User: The target is Tripartite motif-containing protein 3-like from Lingula unguis.

Target sequence: MDEVQVVVADNENNRAKTFTHGGKFEFDIKLDRPFDVTLSQTGHLYLTSGGDKCVQVFSAKGHKVTTMGQGQLDTPLGITLNRQGHVMVCDGEEKFIFTFHPDSGELLNTIPLSMCEYPRYITVNSSNDNIVISDWWEHCVHVLSPTGDQLYQYGTEGSGDDQLAAPSGVCTDRYGHIFIADCNNHRIVALSPRGKFIRYIATEDDGLESPKALAISPAGMLVVAEADGKVKKFQYLQ

Starting nanobody, numbered sequentially: QVQLVETGGGLVQPGGSLRLSCTASGFTLGDRFTTWYRQAPGKQRELVAVITSSTGRTNYTDSVRGRFTISRDNTKNMVYLQMNSLKPEDTAVYYCNVDFGGSWGQGTQVTVSS

Here is the predicted structure of the unmutated complex.
């Protein structure tokens, strides 16, 4: 959508907050314990709801459209779209990726996450269709093939290079770079499409604290939602 | 407003036990992903134990496995951390957290010394 909005899941206040491109608050969407959000090319908002154990779908203006995944999801957490526009949800309790049709809500596929202890966020790398999953408890990020085969993982517990501490949000850019919110180290890690460390995009010295969710804006800026609800933008190209 | 309150800390001898409690006002813990963290002076807050939302699946960091037990009592709207065989390295302020939230309570101080 050309009207770029930032949407932040505010679990503790049972709402998703919407903001203009400039960061001005627009409106709330009320729902029970939202965790994550993704936006379709048609402008629909797909939000995981921990309280309703489903995905709730809203129009760009915030009107309820439909729900999906009821009876199938237990602890829906991260949410993203694949190349076909299908809705992919990682479930922290079932330890599966559930894939739904974006309009009908039909369950199309499931992928087990047996390599994860506590999967949290999910994204699909548009350059190669690989699935990227953060594992909060194991302090790592798993990269899977489109069919769910483990290709590699990045990170071990720590604060040094190639280490992570309770990683949260993940996203990719159009070139296939992988960005990781290294939450407890207060930094954003950038990896090459093949999973090699490139650099830190932002750190605590840049004012970053407890990064939670990540996205690339249409303008090419890295948008970071912090655990306290603040939203920051960083230019990641030199 | 959602508020988390940690209680049960104190001063104990090595080998002693404490039971920490996490309570909440304004919501029910029993269907929430609940985590205990701790923070020693000069260190980052670290994960200690977790109990999941629906099945109550638990996990522990290696340094506390076998000594600490996380549990919940939904009739009292409480989550507990039973800490046995305490060691000086367990000295920290202990915090609970729900659903990966960004808000933290005051915590409860645990001090293990002879």
């Amino acid at each position: 959508m050309d009207e770029v909005q930032v949407v932040v899941a505010d679990n503790e206040n049972n709402r998703a907050k919407t903001f203009t491109h400039g960061g001005k608050f627009e409106f709330d969407i009320k729902l029970d314990r939202p965790f994550d959000v993704t936006l379709s090319q048609t402008g629909h908002l797909y939000l995981t709801s921990g309280g309703d154990k489903c995905v709730q779908v809203f129009s760009a203006k915030g009107h309820k459209v439909t729900t999906m995944g009821q009876g199938q999801l237990d602890t829906p957490l991260g949410i993203t779209l694949n190349r076909q526009g299908h809705v992919m949800v990682c479930d922290g309790e079932e330890k599966f990726i559930f894939t739904f049709h974006p309009d009908s809500g039909e369950l199309l596929n499931t992928i087990p996450l047996s390599m994860c202890e506590y999967p949290r966020y999910i994204t699909v790398n548009s350059s190669n269709d690989n699935i990227v999953i953060s594992d909060w408890w194991e302090h790592c990020v798993h990269v899977l093939s489109p069919t769910g085969d483990q290709l590699y993982q990045y990170g071990t517990e720590g604060s040094g290079d190639d280490q992570l501490a309770a990683p949260s949000g993940v996203c990719t850019d159009r070139y296939g770079h992988i960005f990781i919110a290294d939450c407890n180290n207060h930094r954003i890690v950038a990896l090459s499409p093949r999973g090699k460390f490139i650099r830190y995009i932002a750190t605590e010295d840049d004012g970053l604290e407890s990064p939670k969710a990540l996205a690339i804006s249409p303008a090419g800026m890295l948008v970071v939602a912090e655990a306290d609800g603040k939203v920051k933008k960083f230019q990641y190209l030199q | 407003q959602v508020q988390l309150v940690e209680t049960g800390g104190g001063l104990v001898q090595p080998g002693g036990s404490l039971r920490l409690s996490c309570t909440a006002s304004g919501f029910t813990l029993g269907d929430r992903f609940t985590t205990w963290y701790r923070q020693a002076p000069g260190k980052q807050r670290e994960l200690v134990a977790v109990i999941t939302s629906s099945t109550g699946r638990t996990n522990y960091t290696d340094s506390v496995r076998g000594r600490f037990t996380i549990s919940r009592d939904n009739t009292k709207n409480m989550v507990y951390l039973q800490m046995n065989s305490l060691k000086p390295e367990d000295t920290a302020v202990y915090y609970c957290n729900v659903d990966f939230g960004g808000s933290w309570g005051q915590g409860t101080q645990v001090t293990v010394s002879s």

All structures and binding effects here are computed predictions, not experimental measurements.

What does Ser53Val in the binder's CDR2 do?

Expert: It scores level with the starting design, which stays the parent. Valine cannot make serine's hydrogen bond to target Thr75 and only grazes target Glu93, so that bond seems dispensable.

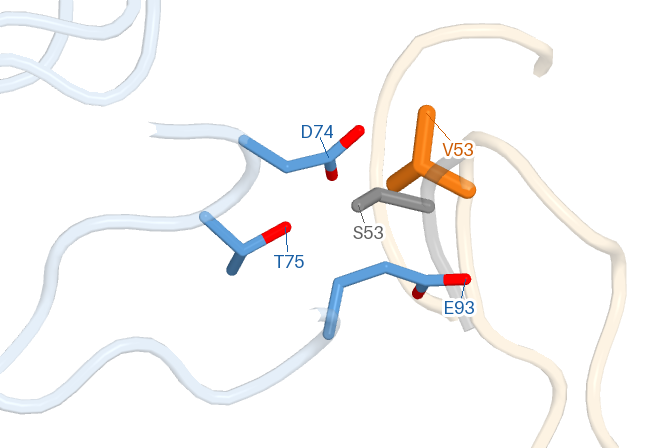
Ser53Val beside target Asp74, Thr75 and Glu93, with the old side chain gray, the new one orange and target residues blue. The close-ups each come from a single predicted structure, whose polar contacts are dashed; some don't hold up in repeat predictions, and the text doesn't count them.

User: What about Thr35Arg + Ser103Arg, in CDR1 and CDR3?

Expert: The pair scores far below the parent. Arg35 rests against target Trp136 as threonine does, and Arg103 replaces serine's hydrogen bond to target Glu12 with a salt bridge and a backbone hydrogen bond. These contacts do not explain the drop, and neither substitution is tested alone.

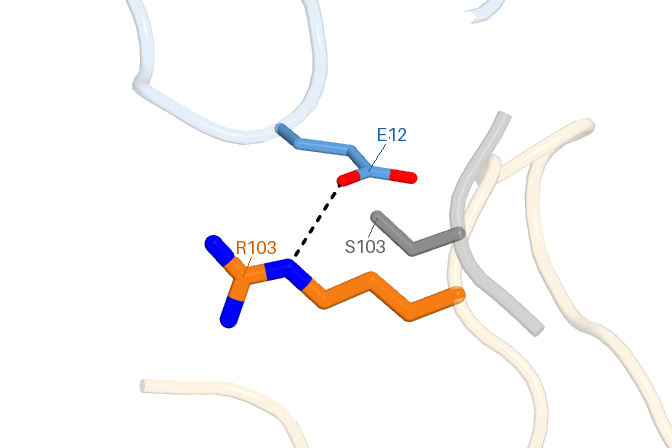
Ser103Arg beside target Glu12.

User: And Thr55Lys in CDR2?

Expert: It is superior by the score and becomes the parent. Lysine gives up threonine's hydrogen bonds to target Glu93 but still lies against it, and reaches target Glu94 for a salt bridge. Binder Ser53 picks up bonds to Glu93, while binder Asp31 loses its salt bridge to target Arg33. A long, positive side chain plausibly suits this acidic loop.

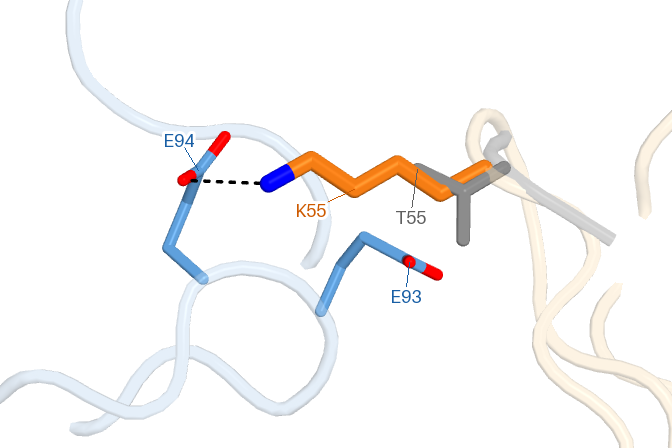
Thr55Lys with target Glu93 and Glu94.

User: How does Arg32Lys + Phe100Ser, in CDR1 and CDR3, fare?

Expert: It is computed to be unfavorable. Lys32 remains near the like-charged target Arg33 and adds a hydrogen bond to target Asn11. Phe100 nestles among target Phe35, Leu77, Arg120 and Trp136, whereas serine offers only a hydrogen bond to Arg120. Lost nonpolar packing is a possible cause, though the two effects are not separated.

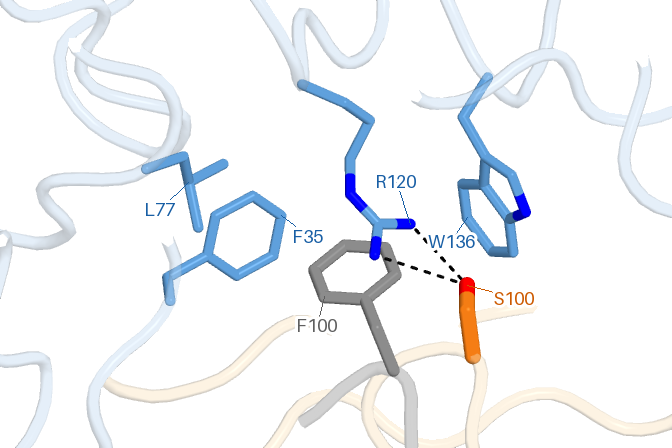
Phe100Ser amid target Phe35, Leu77, Arg120 and Trp136.

User: What happens with Arg57Lys in CDR2?

Expert: It scores below the parent. Arginine, although close to target Lys95, hydrogen-bonds to the backbone of target Gly92 and forms a salt bridge with Glu93. Lysine merely brushes Glu93, suggesting that arginine's reach and branched guanidinium group matter beyond charge.

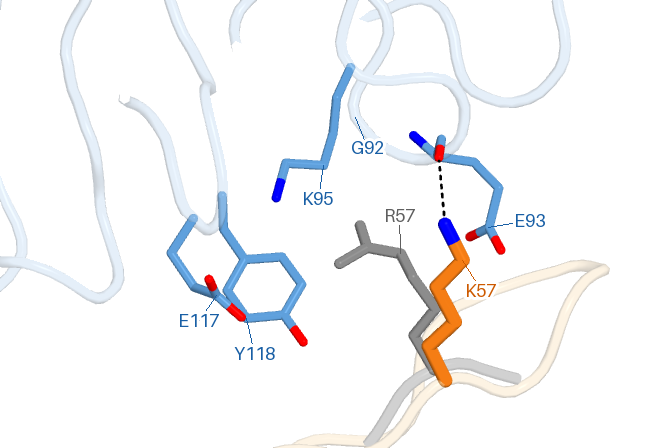
Arg57Lys near target Gly92, Glu93, Lys95, Glu117 and Tyr118.

User: And Gly56Asp + Phe100Arg, in CDR2 and CDR3?

Expert: This trial is inferior by the score. Gly56 skims target Glu93, while aspartate finds no lasting partner. Arg100 loses the ring's contacts and only grazes target Cys183, Asn184 and Lys212, and binder Phe33 slips off target Trp136. Arginine may fit the aromatic site poorly, but an aspartate near the acidic loop could also contribute.

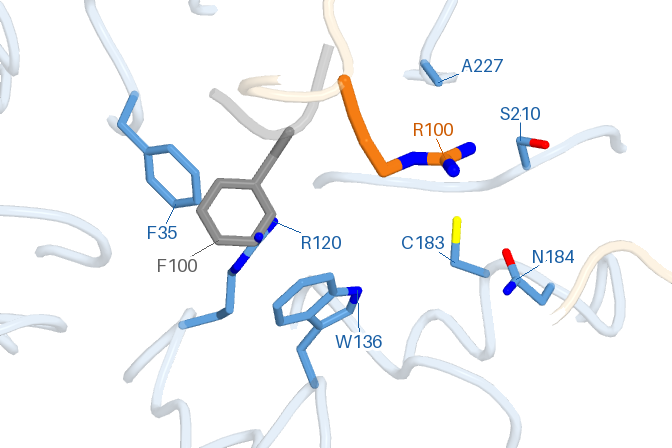
Phe100Arg with target Phe35, Arg120, Trp136, Cys183 and Asn184.

User: What does Arg32Tyr in CDR1 give?

Expert: The score is essentially unchanged, and the parent stays. Tyrosine keeps the contact with target Arg33 without the like charge. Elsewhere, binder Phe33 and Val50 lose contact with target Trp136, which may offset any relief from repulsion.

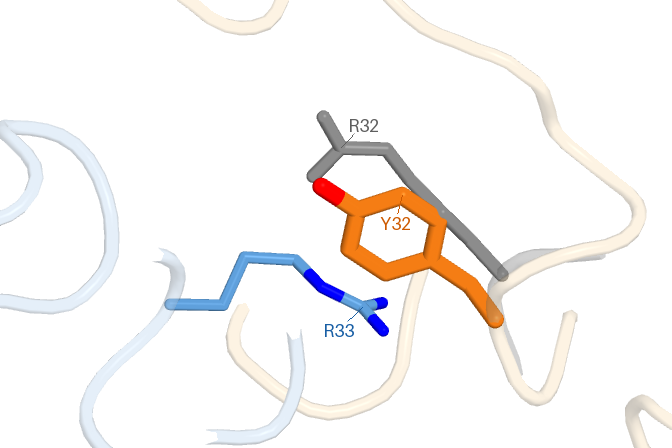
Arg32Tyr beside target Arg33.

User: How about Ser53Pro + Asn59Asp, both in CDR2?

Expert: The pair scores above the parent and is carried forward alongside Thr55Lys. Proline gives up serine's hydrogen bonds to target Asp74, Thr75 and Glu93. Asp59 stays against target Tyr118 and Trp137 and switches its hydrogen bond from Glu117 to Tyr118, although it sits near the negative Glu138. Binder Phe33 gains contact with target Thr75 and Leu77. Proline might stiffen the loop in a useful shape, but neither substitution can take the credit alone.

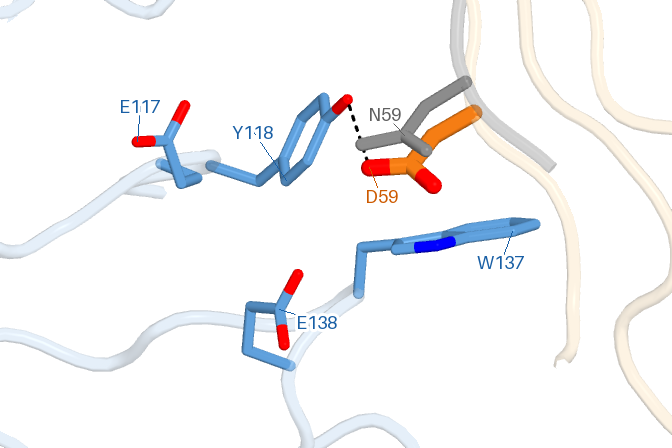
Asn59Asp among target Glu117, Tyr118, Trp137 and Glu138.

User: What about Arg32Glu in CDR1?

Expert: It is computed to be strongly unfavorable. Glutamate turns the like-charge pairing with target Arg33 into a salt bridge, but binder Asp99 loses its own bridge to Arg33 and its contact with target Phe35, pairing with target Arg120 instead. The new acid may compete with Asp99, so an attractive local pair could disrupt the wider network.

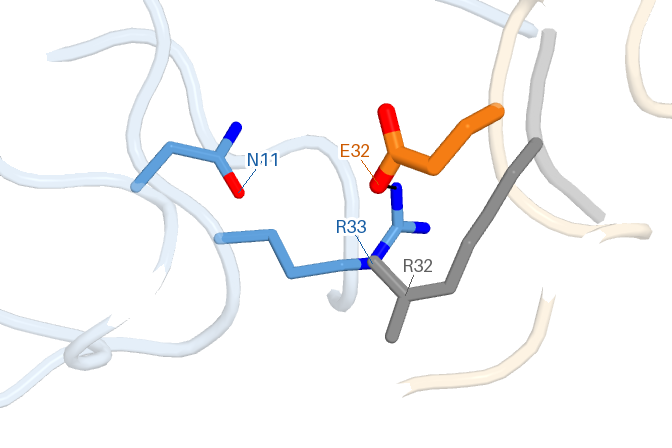
Arg32Glu with target Asn11 and Arg33.

User: And Asp99Ser in CDR3?

Expert: By the score, it is inferior to the parent. Aspartate forms a salt bridge with target Arg33 and leans on Phe35, while the neutral serine makes only faint contact with target Asn11. This supports a role for negative charge at position 99.

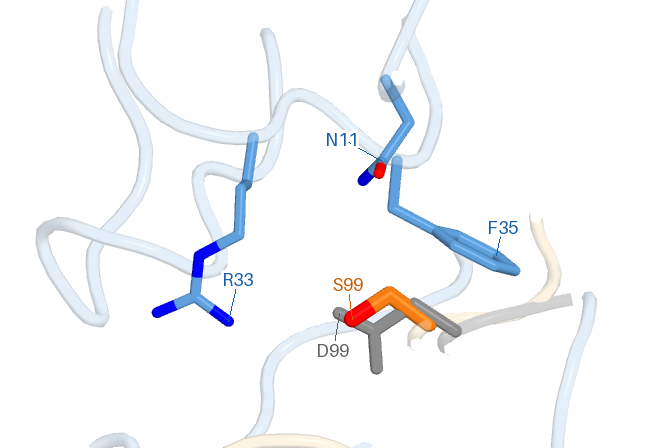
Asp99Ser near target Asn11, Arg33 and Phe35.

User: How does Asp31Thr + Phe100Tyr, in CDR1 and CDR3, compare?

Expert: It scores far below the parent. Thr31 retains the backbone hydrogen bond to target Arg33 but lacks the salt bridge that aspartate makes in this parent. Tyr100 stays against target Phe35, Arg120 and Trp136, loses Leu77 and adds a backbone hydrogen bond to Lys212. Either substitution could be costly.

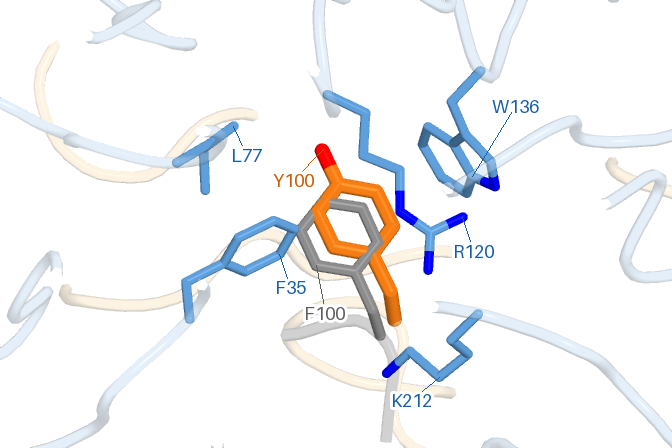
Phe100Tyr with target Phe35, Leu77, Arg120, Trp136 and Lys212.

User: What does Val50Trp in CDR2 do?

Expert: It is greatly inferior by the score. Valine sits against target Trp136 and Trp137, and tryptophan extends that contact to Glu117 and Tyr118. However, binder Phe33 leaves target Thr75 and Leu77, and binder Asp59 loses its hydrogen bond to Tyr118. The bulky ring appears to displace its neighbors.

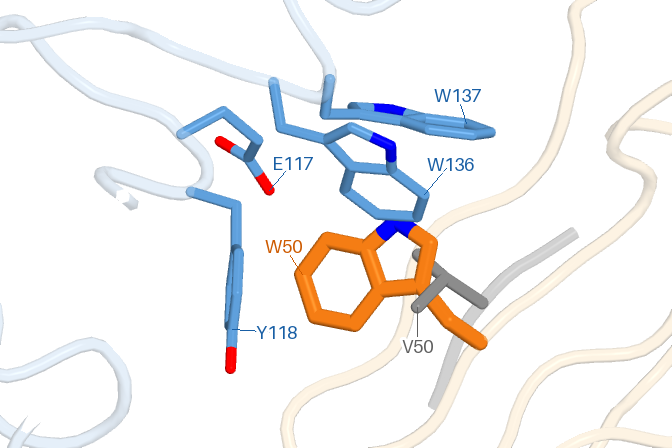
Val50Trp beside target Glu117, Tyr118, Trp136 and Trp137.

User: And Phe100Tyr by itself?

Expert: The substitution is computed to be highly unfavorable. Tyrosine touches the same target residues as phenylalanine: Phe35, Leu77, Arg120 and Trp136. Nearby, binder Phe33 loses target Leu77, and binder Asp99 loses target Phe35. The added hydroxyl may be hard to accommodate, and it could account for the earlier paired result without any effect from Asp31Thr.

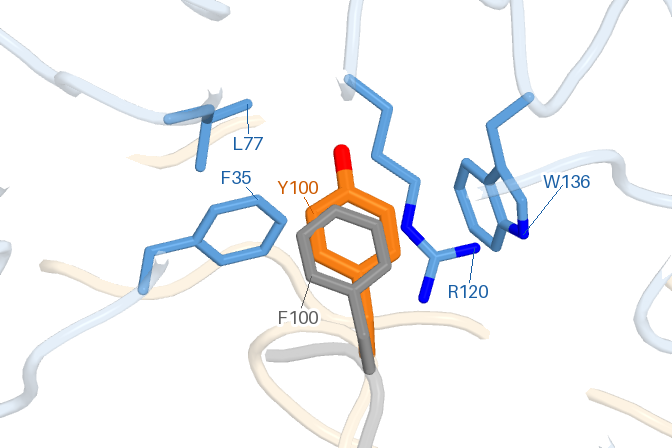
Phe100Tyr amid target Phe35, Leu77, Arg120 and Trp136.

User: What happens with Arg32Pro in CDR1?

Expert: It scores below the parent. Proline removes the like charge near target Arg33 but also most of the contact. Binder Asp31 loses its backbone hydrogen bond to Arg33, and binder Asp99 comes away from target Phe35. Proline's restricted backbone may distort this loop.

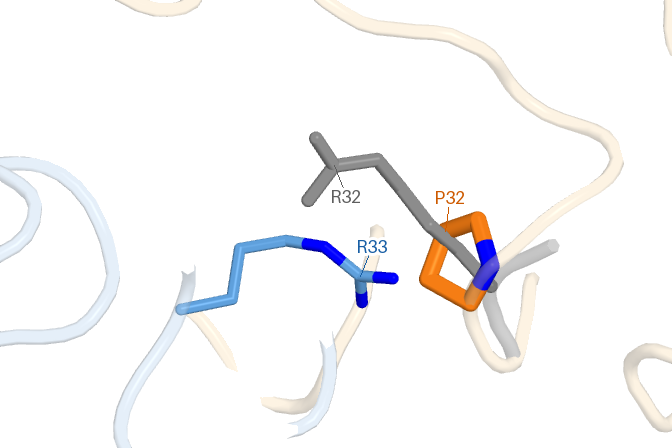
Arg32Pro beside target Arg33.

User: How about Asp31Asn + Phe33Ser, both in CDR1?

Expert: The pair is far inferior by the score. Asn31 keeps the backbone hydrogen bond to target Arg33 but loses the salt bridge. Binder Phe33 lies across target Thr75, Leu77 and Trp136, where serine holds no stable contact, and binder Ser54 and Arg57 lose bonds to target Glu93. Removing the ring may loosen the interface, though the lost charge could share the blame.

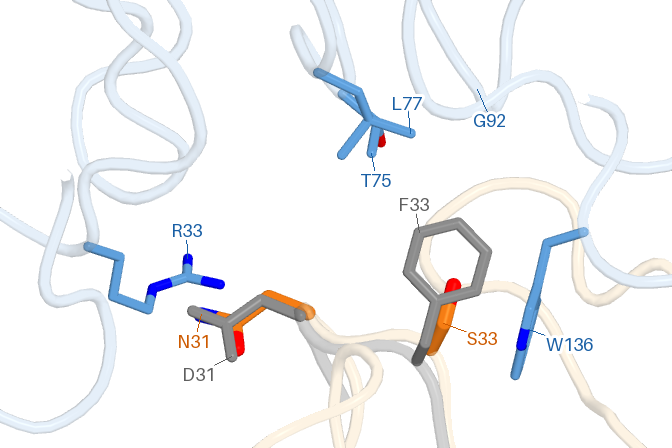
Asp31Asn + Phe33Ser with target Arg33, Thr75, Leu77, Gly92 and Trp136.

User: Which design is best overall?

Expert: The one carrying Ser53Pro + Thr55Lys + Asn59Asp. It scores far above the start, and its interface is predicted with confidence.

Final sequence: QVQLVETGGGLVQPGGSLRLSCTASGFTLGDRFTTWYRQAPGKQRELVAVITPSKGRTDYTDSVRGRFTISRDNTKNMVYLQMNSLKPEDTAVYYCNVDFGGSWGQGTQVTVSS

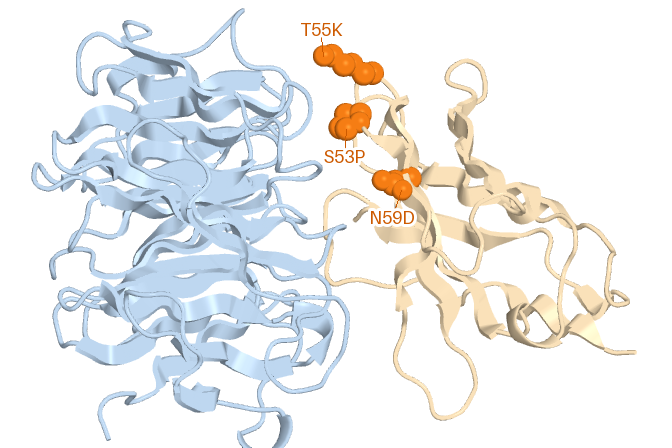
The whole final complex, with the target pale blue, the binder pale orange and the side chains changed from the start as orange spheres.

User: What does this target want from a binder?

Expert: The predictions favor a closely fitted nonpolar center around target Trp136. Binder position 100 does best with phenylalanine, which also meets target Phe35, Leu77 and Arg120. Binder Phe33 covers target Thr75 and Leu77, though its evidence comes from a paired trial, and a compact Val50 suits target Trp136 and Trp137.

Around that center, they favor well-placed charges: binder Lys55 and Arg57 toward target Glu93, Glu94 and Glu117, and binder Asp99, possibly with Asp31, toward target Arg33. Binder Pro53 and Asp59 are favored as a pair.

In the binder, the predictions argue against tyrosine at 100, tryptophan at 50, lysine at 57, serine at 99, and glutamate or proline at 32, where tyrosine is tolerated. An added salt bridge or a larger contact is not expected to help binding if it disturbs the interactions beside it.